# Tuning a nanobody interface on an archaeal DUF4258 protein

The target was a DUF4258 domain-containing protein from Archaea, and the sequence used may represent only one domain of it. The binder was a nanobody of 121 residues. Its target site posed a mixed chemical problem: a strand surface offering greasy side chains lay beside hydroxyl groups, exposed backbone and a helix carrying both positive and negative charge. A binder therefore had to bury hydrophobic surface without leaving the charged and polar groups around it unanswered.

All structures and all effects on binding were computed, the latter from the interface scoring of a structure prediction model, and nothing was measured. Whether any of these designs binds in reality is unknown.

Target sequence: MNKDIQFTKHASNMLKERKLTRKLIIDSIKTPDFREDGDGGIWYAIKKVGPRFLRVVISGKKKPYKVVTIYYDRRLRILNGKKETKK

Starting nanobody sequence: QVQLQESGGGLEQPGGSLRLSCATSGVIVLILRMGWYRQAPGKQRELVATFDIGGYTKYADFVEGRFTISRDNAKNTVYLQMNGLRPEDTAVYYCHADVFLRRTFDEADYWGQGTQVTVSS

Predicted structure:
Amino acid sequence: MNKDIQFTKHASNMLKERKLTRKLIIDSIKTPDFREDGDGGIWYAIKKVGPRFLRVVISGKKKPYKVVTIYYDRRLRILNGKKETKK
Amino acid sequence: QVQLQESGGGLEQPGGSLRLSCATSGVIVLILRMGWYRQAPGKQRELVATFDIGGYTKYADFVEGRFTISRDNAKNTVYLQMNGLRPEDTAVYYCHADVFLRRTFDEADYWGQGTQVTVSS
């Protein structure tokens, strides 16, 4: 039984709606292209998926992690090999 | 706790317009999705429109381009602009929010009390 990564009801619904697999999300958490910290124990795993950037919103600083939601972040782009946030 | 307050309902004629607002108050954490549902007499509550944290919108088929959901990020307020109103749009409209509570590290959902929209000739 995999207990390292759990999905909220909302995150599970996002997988269906955006036709994303749990494997892709788990891989994105394990080997993200970028990682960002947020407020209140939230952090982000960011993974390039084709021309888009998938943002995985995670709660928990240590396992088990809880995937809170998942979406493509349209603000992000690659400039000179580095991630950039559009203004 | 999170509380939702709807406003903007009322009586309108066919072809008219209304703008519904839903403001969140209380302990704000991470709002994952907000939107509007409606319930007409004798019918089940049904989705009208949602707006999620990623900026994605979803509309029920019956909206047929007449309604637009939007969000004021600064105010944690979601709007439903309703144009081209029809008598079949008559219903109680409920605001709904799906949130993540940082304090309990848990998901919760909240409903507003509802606002009546009545469209008559």

Residues were numbered sequentially along each chain, not by an antibody scheme. In the starting model, binder Leu32 (CDR1) lay against target His10, Val68 and Thr69, while Phe100 (CDR3) covered Thr8, Ile42, Ser59, Lys66 and Val68. Binder Arg33 and Asp52 formed salt bridges with target Glu17 and Arg18, respectively. Binder Glu107 hydrogen-bonded to Thr8 and to the backbone of Lys9 and His10. Each design below was compared with the reference, meaning the best design up to that point.

## 1. Y56F

The mutation replaced Tyr56 in CDR2, whose ring rested on target Arg18 and Arg74, with phenylalanine, removing only a hydroxyl group. The Y56F variant was predicted to show binding on par with the reference, which stayed unchanged. Phe56 kept only a slight contact with Arg18, and binder Arg102 lost its contact with target Gly40. The hydroxyl presumably contributed little here.

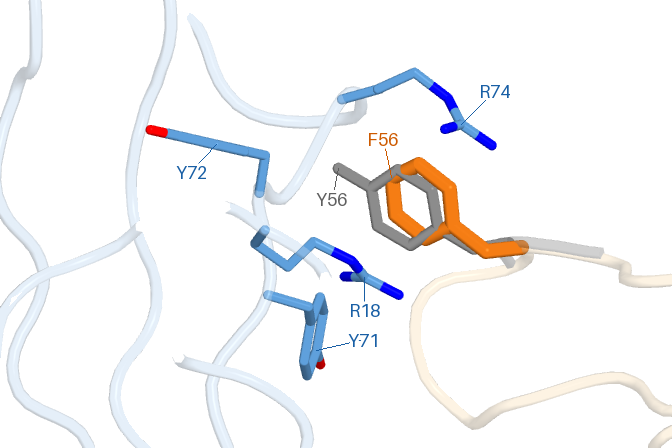
Close-up of Y56F near target Arg18, Tyr71, Tyr72 and Arg74, with the old side chain in gray, the new one in orange and the target's residues in blue. The close-ups each come from a single predicted structure, whose polar contacts are dashed; a bond that most other predictions lack is treated as absent in the text.

## 2. M34K

Met34, in CDR1, had no steady contact with the target. The mutation exchanged this neutral, hydrophobic side chain for a positively charged lysine. In the M34K variant, recognition of the target was predicted to be improved over the reference, and the mutation was carried forward. Lys34 itself made no steady contact either. Elsewhere, binder Asp106 gained a salt bridge with target Lys66, while Arg102 lost its packing against Gly40. Any benefit was therefore indirect, and the contacts do not explain it securely.

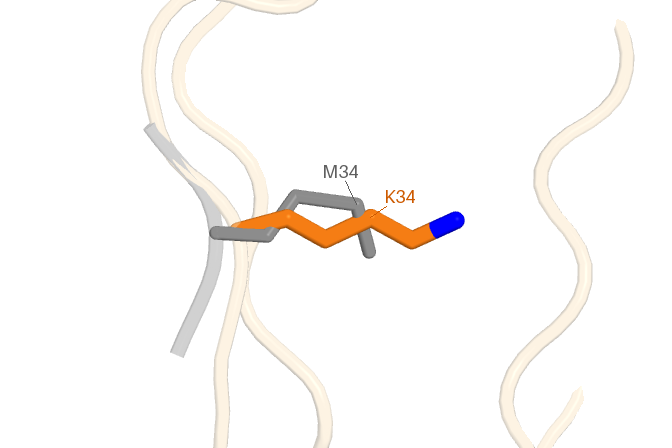
Close-up of M34K, where no target residue is close enough to be drawn.

## 3. R33F

Arg33, in CDR1, held a salt bridge with target Glu17. The mutation put an uncharged aromatic ring in its place. R33F was flagged as a possible loss of predicted affinity, and the reference was kept. Phe33 packed against His10 instead, but Glu17 lost its partner. The Asp106 salt bridge with Lys66 and the contacts of binder Glu107 with Lys9 also disappeared. The unanswered charge on Glu17 probably contributed to the decline.

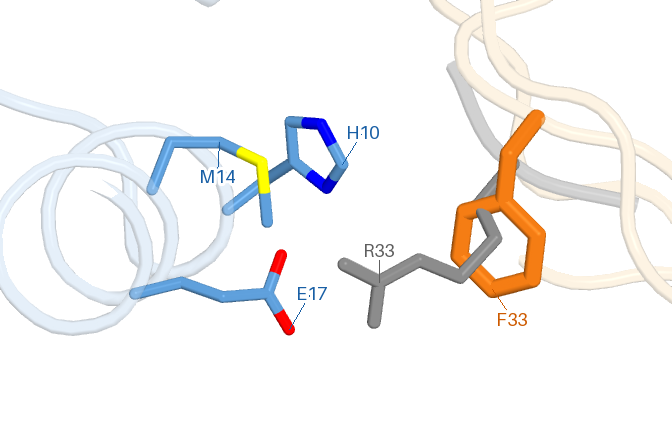
Close-up of R33F near target His10, Met14 and Glu17.

## 4. F105R

Phe105, in CDR3, met the target through a hydrogen bond from its backbone to Lys66. The mutation replaced its hydrophobic ring with a long, positively charged side chain. The status of F105R was a predicted improvement in affinity over the reference, and the mutation was carried forward alongside Lys34. The Arg105 side chain hydrogen-bonded to Ser59 and to the backbone of Ser59 and Pro64, while the backbone bond to Lys66 remained. Binder Val29 lost its contact with Ile42, and Asp106 its salt bridge with Lys66. The new polar contacts plausibly outweighed these losses, since arginine can form several hydrogen bonds at once.

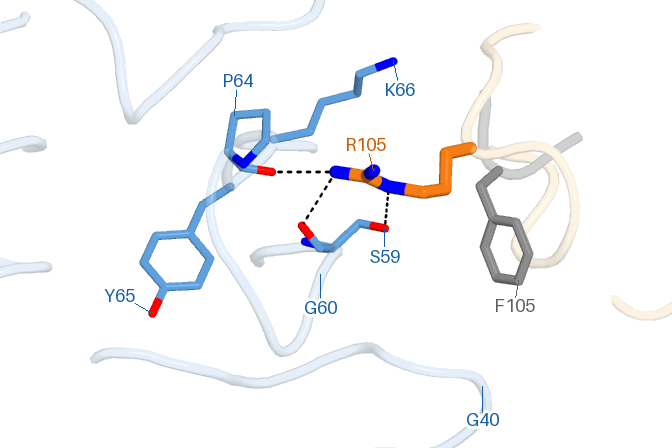
Close-up of F105R near target Gly40, Ser59, Gly60, Pro64, Tyr65 and Lys66.

## 5. F100T

Phe100, in CDR3, packed against target Ile42, Ser59, Lys66 and Val68. The mutation substituted the much smaller, partly polar threonine. For F100T, the predicted affinity showed a large decline from the reference, which was retained. Thr100 kept only a slight contact with Val68. The Asp106 salt bridge with Lys66 returned, and Glu107 exchanged packing against Thr8 for a hydrogen bond to it and also packed on His10. These gains evidently did not compensate, probably because threonine left much of the hydrophobic surface uncovered.

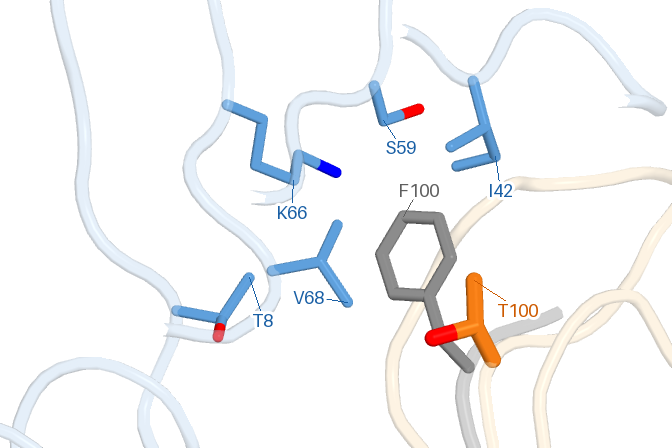
Close-up of F100T near target Thr8, Ile42, Ser59, Lys66 and Val68.

## 6. D98Y

Asp98, in CDR3, came only lightly into contact with target His10. The mutation exchanged its small negative side chain for a large aromatic one. With D98Y, affinity for the target was predicted to stay put, so the reference did not change. Tyr98 packed more fully against His10, binder Gly55 gained a backbone hydrogen bond to Arg74, and Glu107 gained one to Thr8. Against this, the Arg33 salt bridge with Glu17 and the contacts of Glu107 with Lys9 were lost. Gains and losses may simply have offset one another.

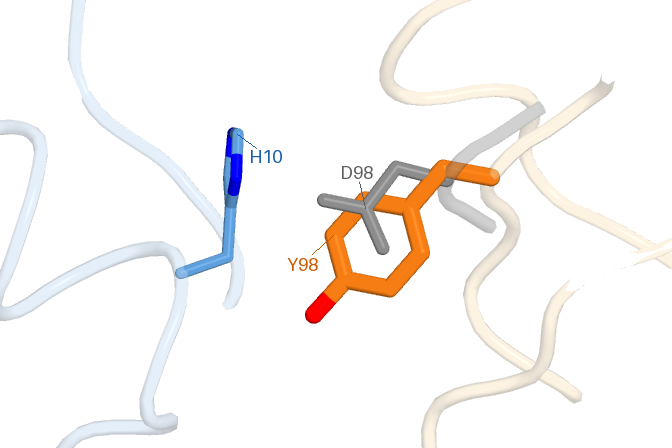
Close-up of D98Y near target His10.

## 7. G54M

Gly54, in CDR2, lay close to target Tyr71 but touched it only slightly. The mutation added a long, flexible hydrophobic side chain. The G54M variant was predicted to show far weaker binding than the reference, which was kept. Met54 did pack against Tyr71, yet Glu107 lost its packing against Thr8 and Lys9. The added bulk was perhaps poorly accommodated, so that one new contact came at the expense of others.

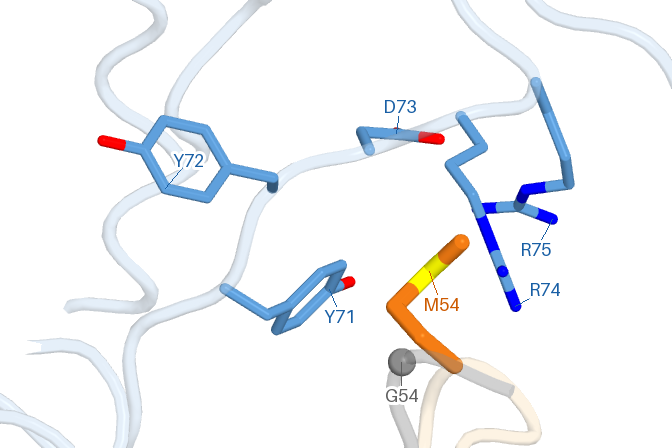
Close-up of G54M near target Tyr71, Tyr72, Asp73, Arg74 and Arg75.

## 8. G54V

The same glycine, with its slight contact to Tyr71, was next replaced by valine, which is shorter than methionine but branched. In the G54V variant, recognition of the target was predicted to be poorer than in the reference, and the mutation was not carried forward. Val54 packed against Tyr71, while contacts were lost between Leu32 and Thr69, Phe100 and Ile42, and Glu107 and Thr8. Even a modest side chain thus seemed unwelcome at this position.

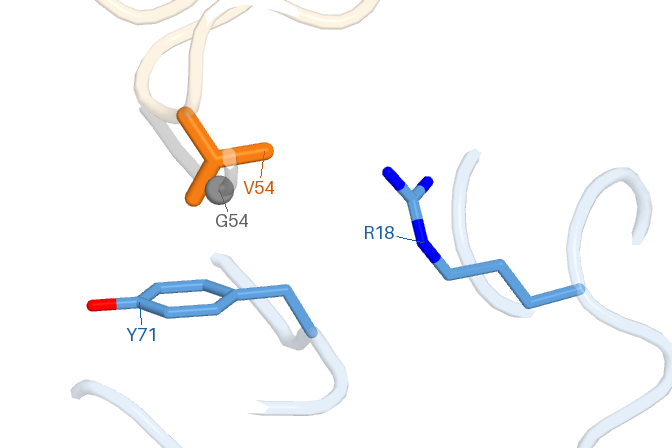
Close-up of G54V near target Arg18 and Tyr71.

## 9. Y56F

This mutation had been modelled before, but the reference now carried Lys34 and Arg105. In this background, Tyr56 packed against target Arg18. Y56F was flagged as a likely no-op for predicted affinity, and the reference stood. Phe56 again kept only a slight contact with Arg18, and no other contact changed. The result agreed with the earlier one: the hydroxyl appeared dispensable in this background too.

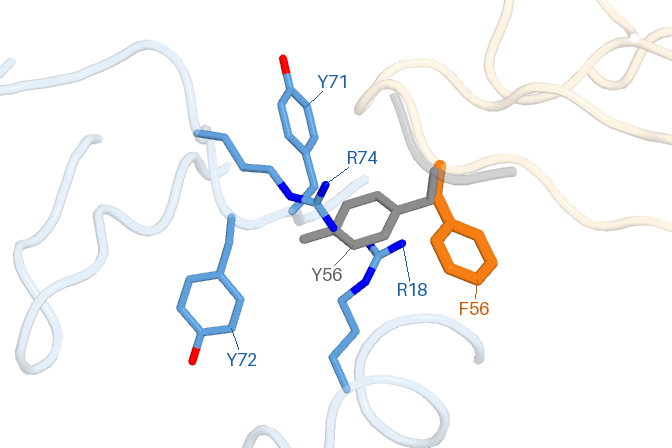
Close-up of Y56F near target Arg18, Tyr71, Tyr72 and Arg74, modelled in the later reference.

## 10. R102L

Arg102, in CDR3, packed against target Ile42. The mutation replaced its charged side chain with a shorter, wholly hydrophobic one. The status of R102L was a predicted improvement in affinity over the reference, and Leu102 was carried forward with Lys34 and Arg105. Leu102 packed against the same isoleucine, and no other contact changed. A likely reason is that leucine can bury itself against a hydrophobic neighbour without the cost of stripping water from a charge.

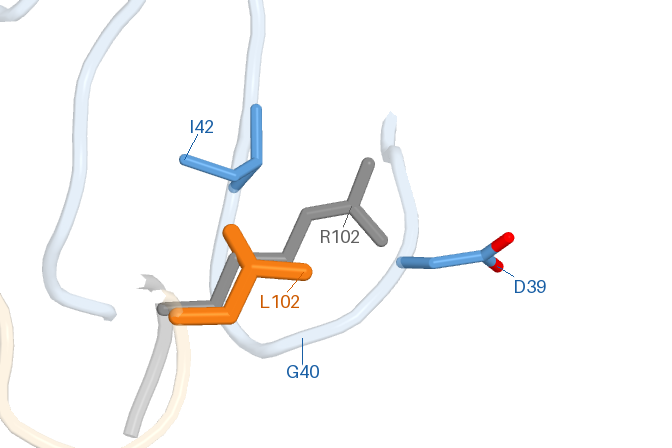
Close-up of R102L near target Asp39, Gly40 and Ile42.

## 11. G54L

In the new reference, Gly54 made slight contacts with target Tyr71 and Arg74. The mutation introduced leucine there. For G54L, the predicted affinity fell far below that of the reference, which was kept. Leu54 packed against Tyr71, but both the Arg33 salt bridge with Glu17 and the Asp52 salt bridge with Arg18 were lost. The loss of two charge pairs is a plausible contributor, with the added bulk as its possible origin.

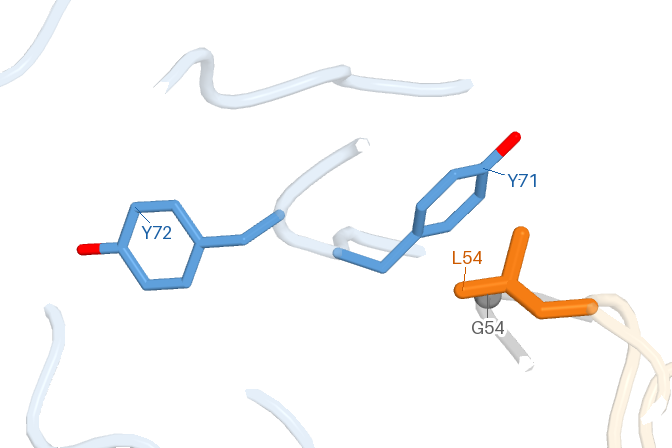
Close-up of G54L near target Tyr71 and Tyr72.

## 12. R33I

Arg33 still paired with target Glu17 in the reference. The mutation replaced it with isoleucine, which is uncharged and cannot form a salt bridge. With R33I, affinity for the target was predicted to remain about the same, and the reference was unchanged. Ile33 packed against His10, while binder Lys58 formed a new salt bridge with Glu17. This substitute positive charge may explain why the loss of arginine was tolerated.

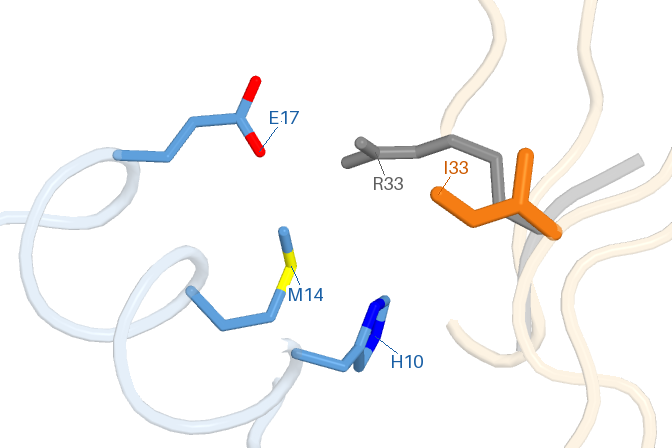
Close-up of R33I near target His10, Met14 and Glu17.

## 13. G54M

Methionine was modelled again in place of Gly54, this time with Leu102 present. The glycine touched Tyr71 and Arg74 only slightly. The G54M variant was once more predicted to show far weaker binding than the reference, which was retained. Met54 packed against Tyr71, and binder Ile53 gained a contact with Thr69. No contact was lost that would account for the decline, although crowding by the longer side chain remains possible.

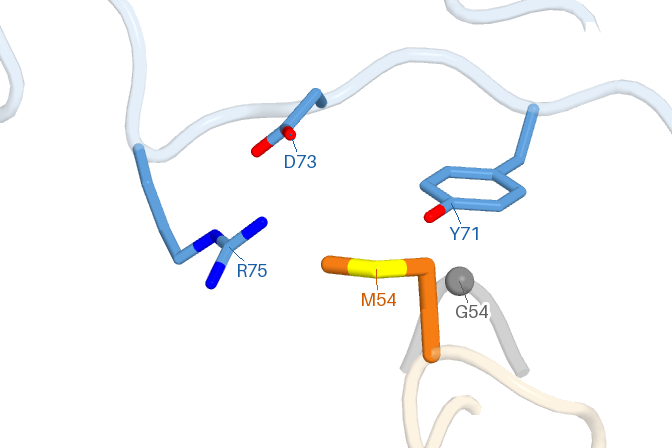
Close-up of G54M near target Tyr71, Asp73 and Arg75, modelled in the later reference.

## 14. L32S

Leu32, in CDR1, packed against target His10, Val68 and Thr69. The mutation replaced it with the small, polar serine. In the L32S variant, recognition of the target was predicted to be poorer than in the reference, and Leu32 was kept. Ser32 touched only His10, although binder Leu30 gained a contact with Ile42. The loss of hydrophobic cover over Val68 probably mattered.

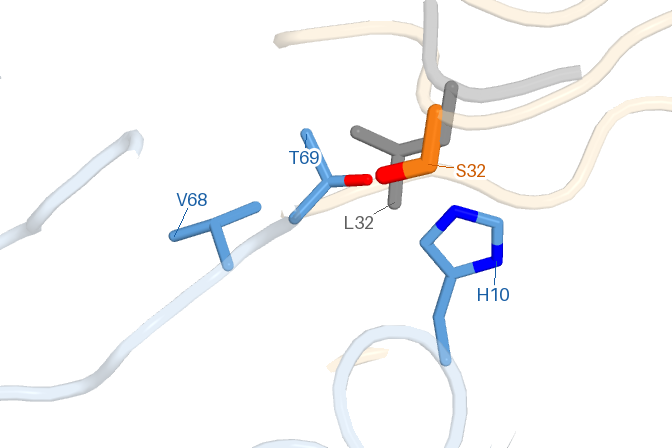
Close-up of L32S near target His10, Val68 and Thr69.

## 15. R33E

The mutation reversed the charge of Arg33, the partner of target Glu17, by introducing glutamate. R33E was flagged as a probable no-op for predicted affinity, and the reference was kept. Glu33 came only lightly against His10. Binder Lys58 again formed a salt bridge with Glu17, and Asp98 gained a hydrogen bond to His10. The replacement charge pair may have offset the reversal.

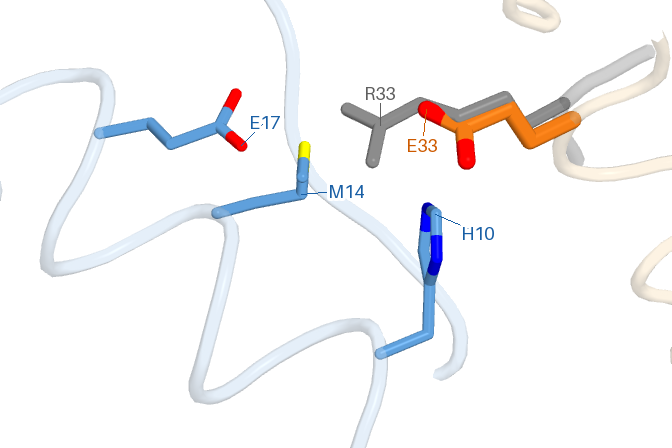
Close-up of R33E near target His10, Met14 and Glu17.

## 16. L32H

Here Leu32, with its contacts to His10, Val68 and Thr69, was replaced by histidine, a larger and more polar side chain. The status of L32H was a large predicted loss of affinity versus the reference, which was retained. His32 still packed against His10 and Val68 but no longer against Thr69. A polar ring was probably a poor substitute for leucine beside Val68.

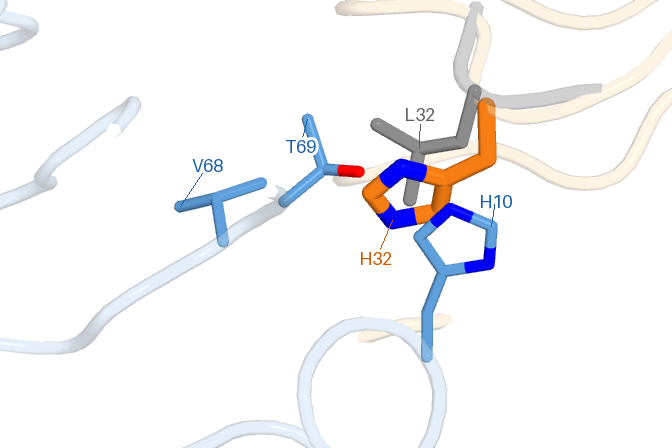
Close-up of L32H near target His10, Val68 and Thr69.

## 17. L32F

The mutation exchanged Leu32 for phenylalanine, preserving hydrophobic character while adding aromatic bulk. For L32F, the predicted affinity declined from that of the reference, which did not change. Phe32 packed against all three of leucine's partners, and Ile53 gained a contact with Thr69, but the Arg33 salt bridge with Glu17 was lost. The larger ring may have disturbed its surroundings.

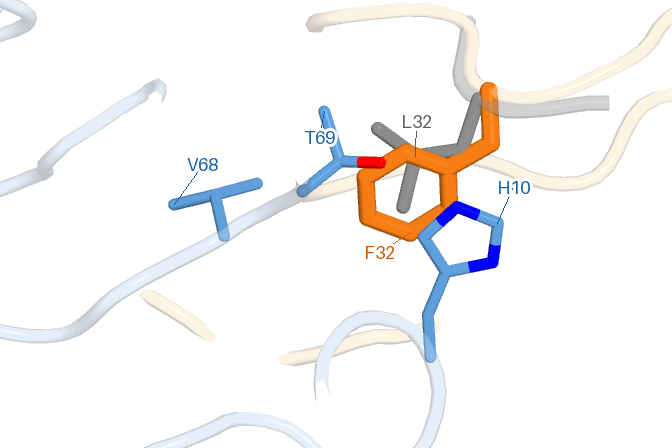
Close-up of L32F near target His10, Val68 and Thr69.

## 18. L30S

Leu30, in CDR1, made light contacts with target Ile42, Val57 and Val68. The mutation substituted serine, which is smaller and polar. With L30S, affinity for the target was predicted to decrease greatly, and the reference was kept. Ser30 had no steady contact with the target. Leucine's contacts were light but met three hydrophobic residues, so the loss of that greasy cover is a reasonable explanation.

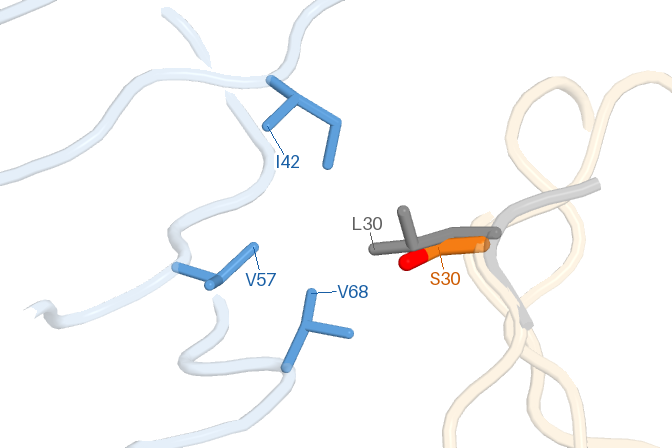
Close-up of L30S near target Ile42, Val57 and Val68.

## 19. G54F

The mutation placed a bulky aromatic ring at Gly54, which had only slight contacts with target Tyr71 and Arg74. The G54F variant was predicted to show far weaker binding than the reference. Phe54 packed against Thr69 and Tyr71, and Asp98 gained a hydrogen bond to His10, but Ile53 lost its contact with Tyr71. The ring may have displaced Ile53 without repaying the cost.

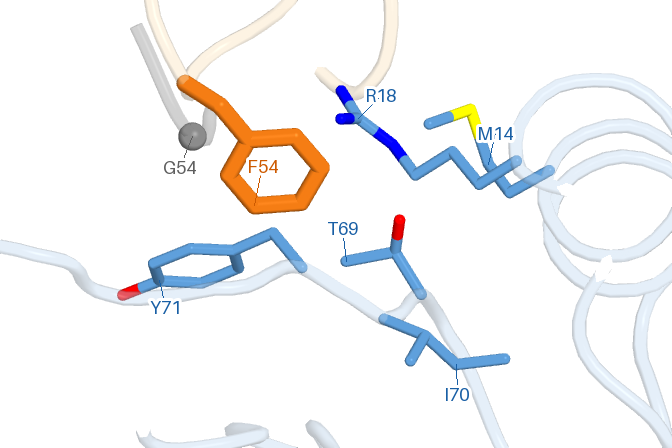
Close-up of G54F near target Met14, Arg18, Thr69, Ile70 and Tyr71.

## The best design

The reference left standing was the overall best: the starting nanobody with M34K/F105R/R102L. Its predicted binding was far stronger than that of the start, and its interface was modelled with confidence.

Final nanobody sequence: QVQLQESGGGLEQPGGSLRLSCATSGVIVLILRKGWYRQAPGKQRELVATFDIGGYTKYADFVEGRFTISRDNAKNTVYLQMNGLRPEDTAVYYCHADVFLLRTRDEADYWGQGTQVTVSS

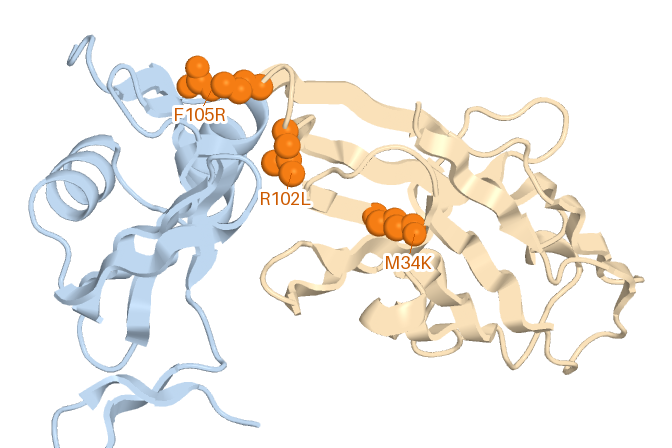
The whole final complex, with the target in pale blue, the binder in pale orange and the side chains that differ from the start shown as orange spheres.

## What this target wants from a binder

The predictions favored a hydrophobic centre. Phenylalanine at binder position 100 covered the strand surface around Ile42 and Val68, and threonine there was costly. Leucine suited position 32, where serine, histidine and phenylalanine all fared worse, so neither polarity nor extra bulk was favored. Leucine was also preferred to serine at position 30, and to arginine at position 102 beside Ile42.

Around this centre, polar groups needed partners. Arginine at position 105 was favored over phenylalanine, plausibly through its hydrogen bonds to Ser59 and the backbone of Pro64. Target Glu17 appeared to want a positive charge, but not necessarily from position 33: isoleucine and glutamate were tolerated there when Lys58 took over the pairing, whereas phenylalanine, modelled in an earlier background without that replacement, was not. Asp52 facing Arg18 and Glu107 facing Thr8, Lys9 and His10 recurred in the interface, but neither was mutated, so their importance is only inferred.

Position 54 called for glycine. Methionine, valine, leucine and phenylalanine all gained contact with Tyr71, and all were predicted to weaken binding, which warns against counting a new contact as a gain in itself. Positions 56 and 98 were more permissive. The final model did show Tyr56 hydrogen-bonding to the backbone of Tyr72, however, and phenylalanine was not modelled in that background. Lysine at position 34 was favored for reasons the contacts leave open.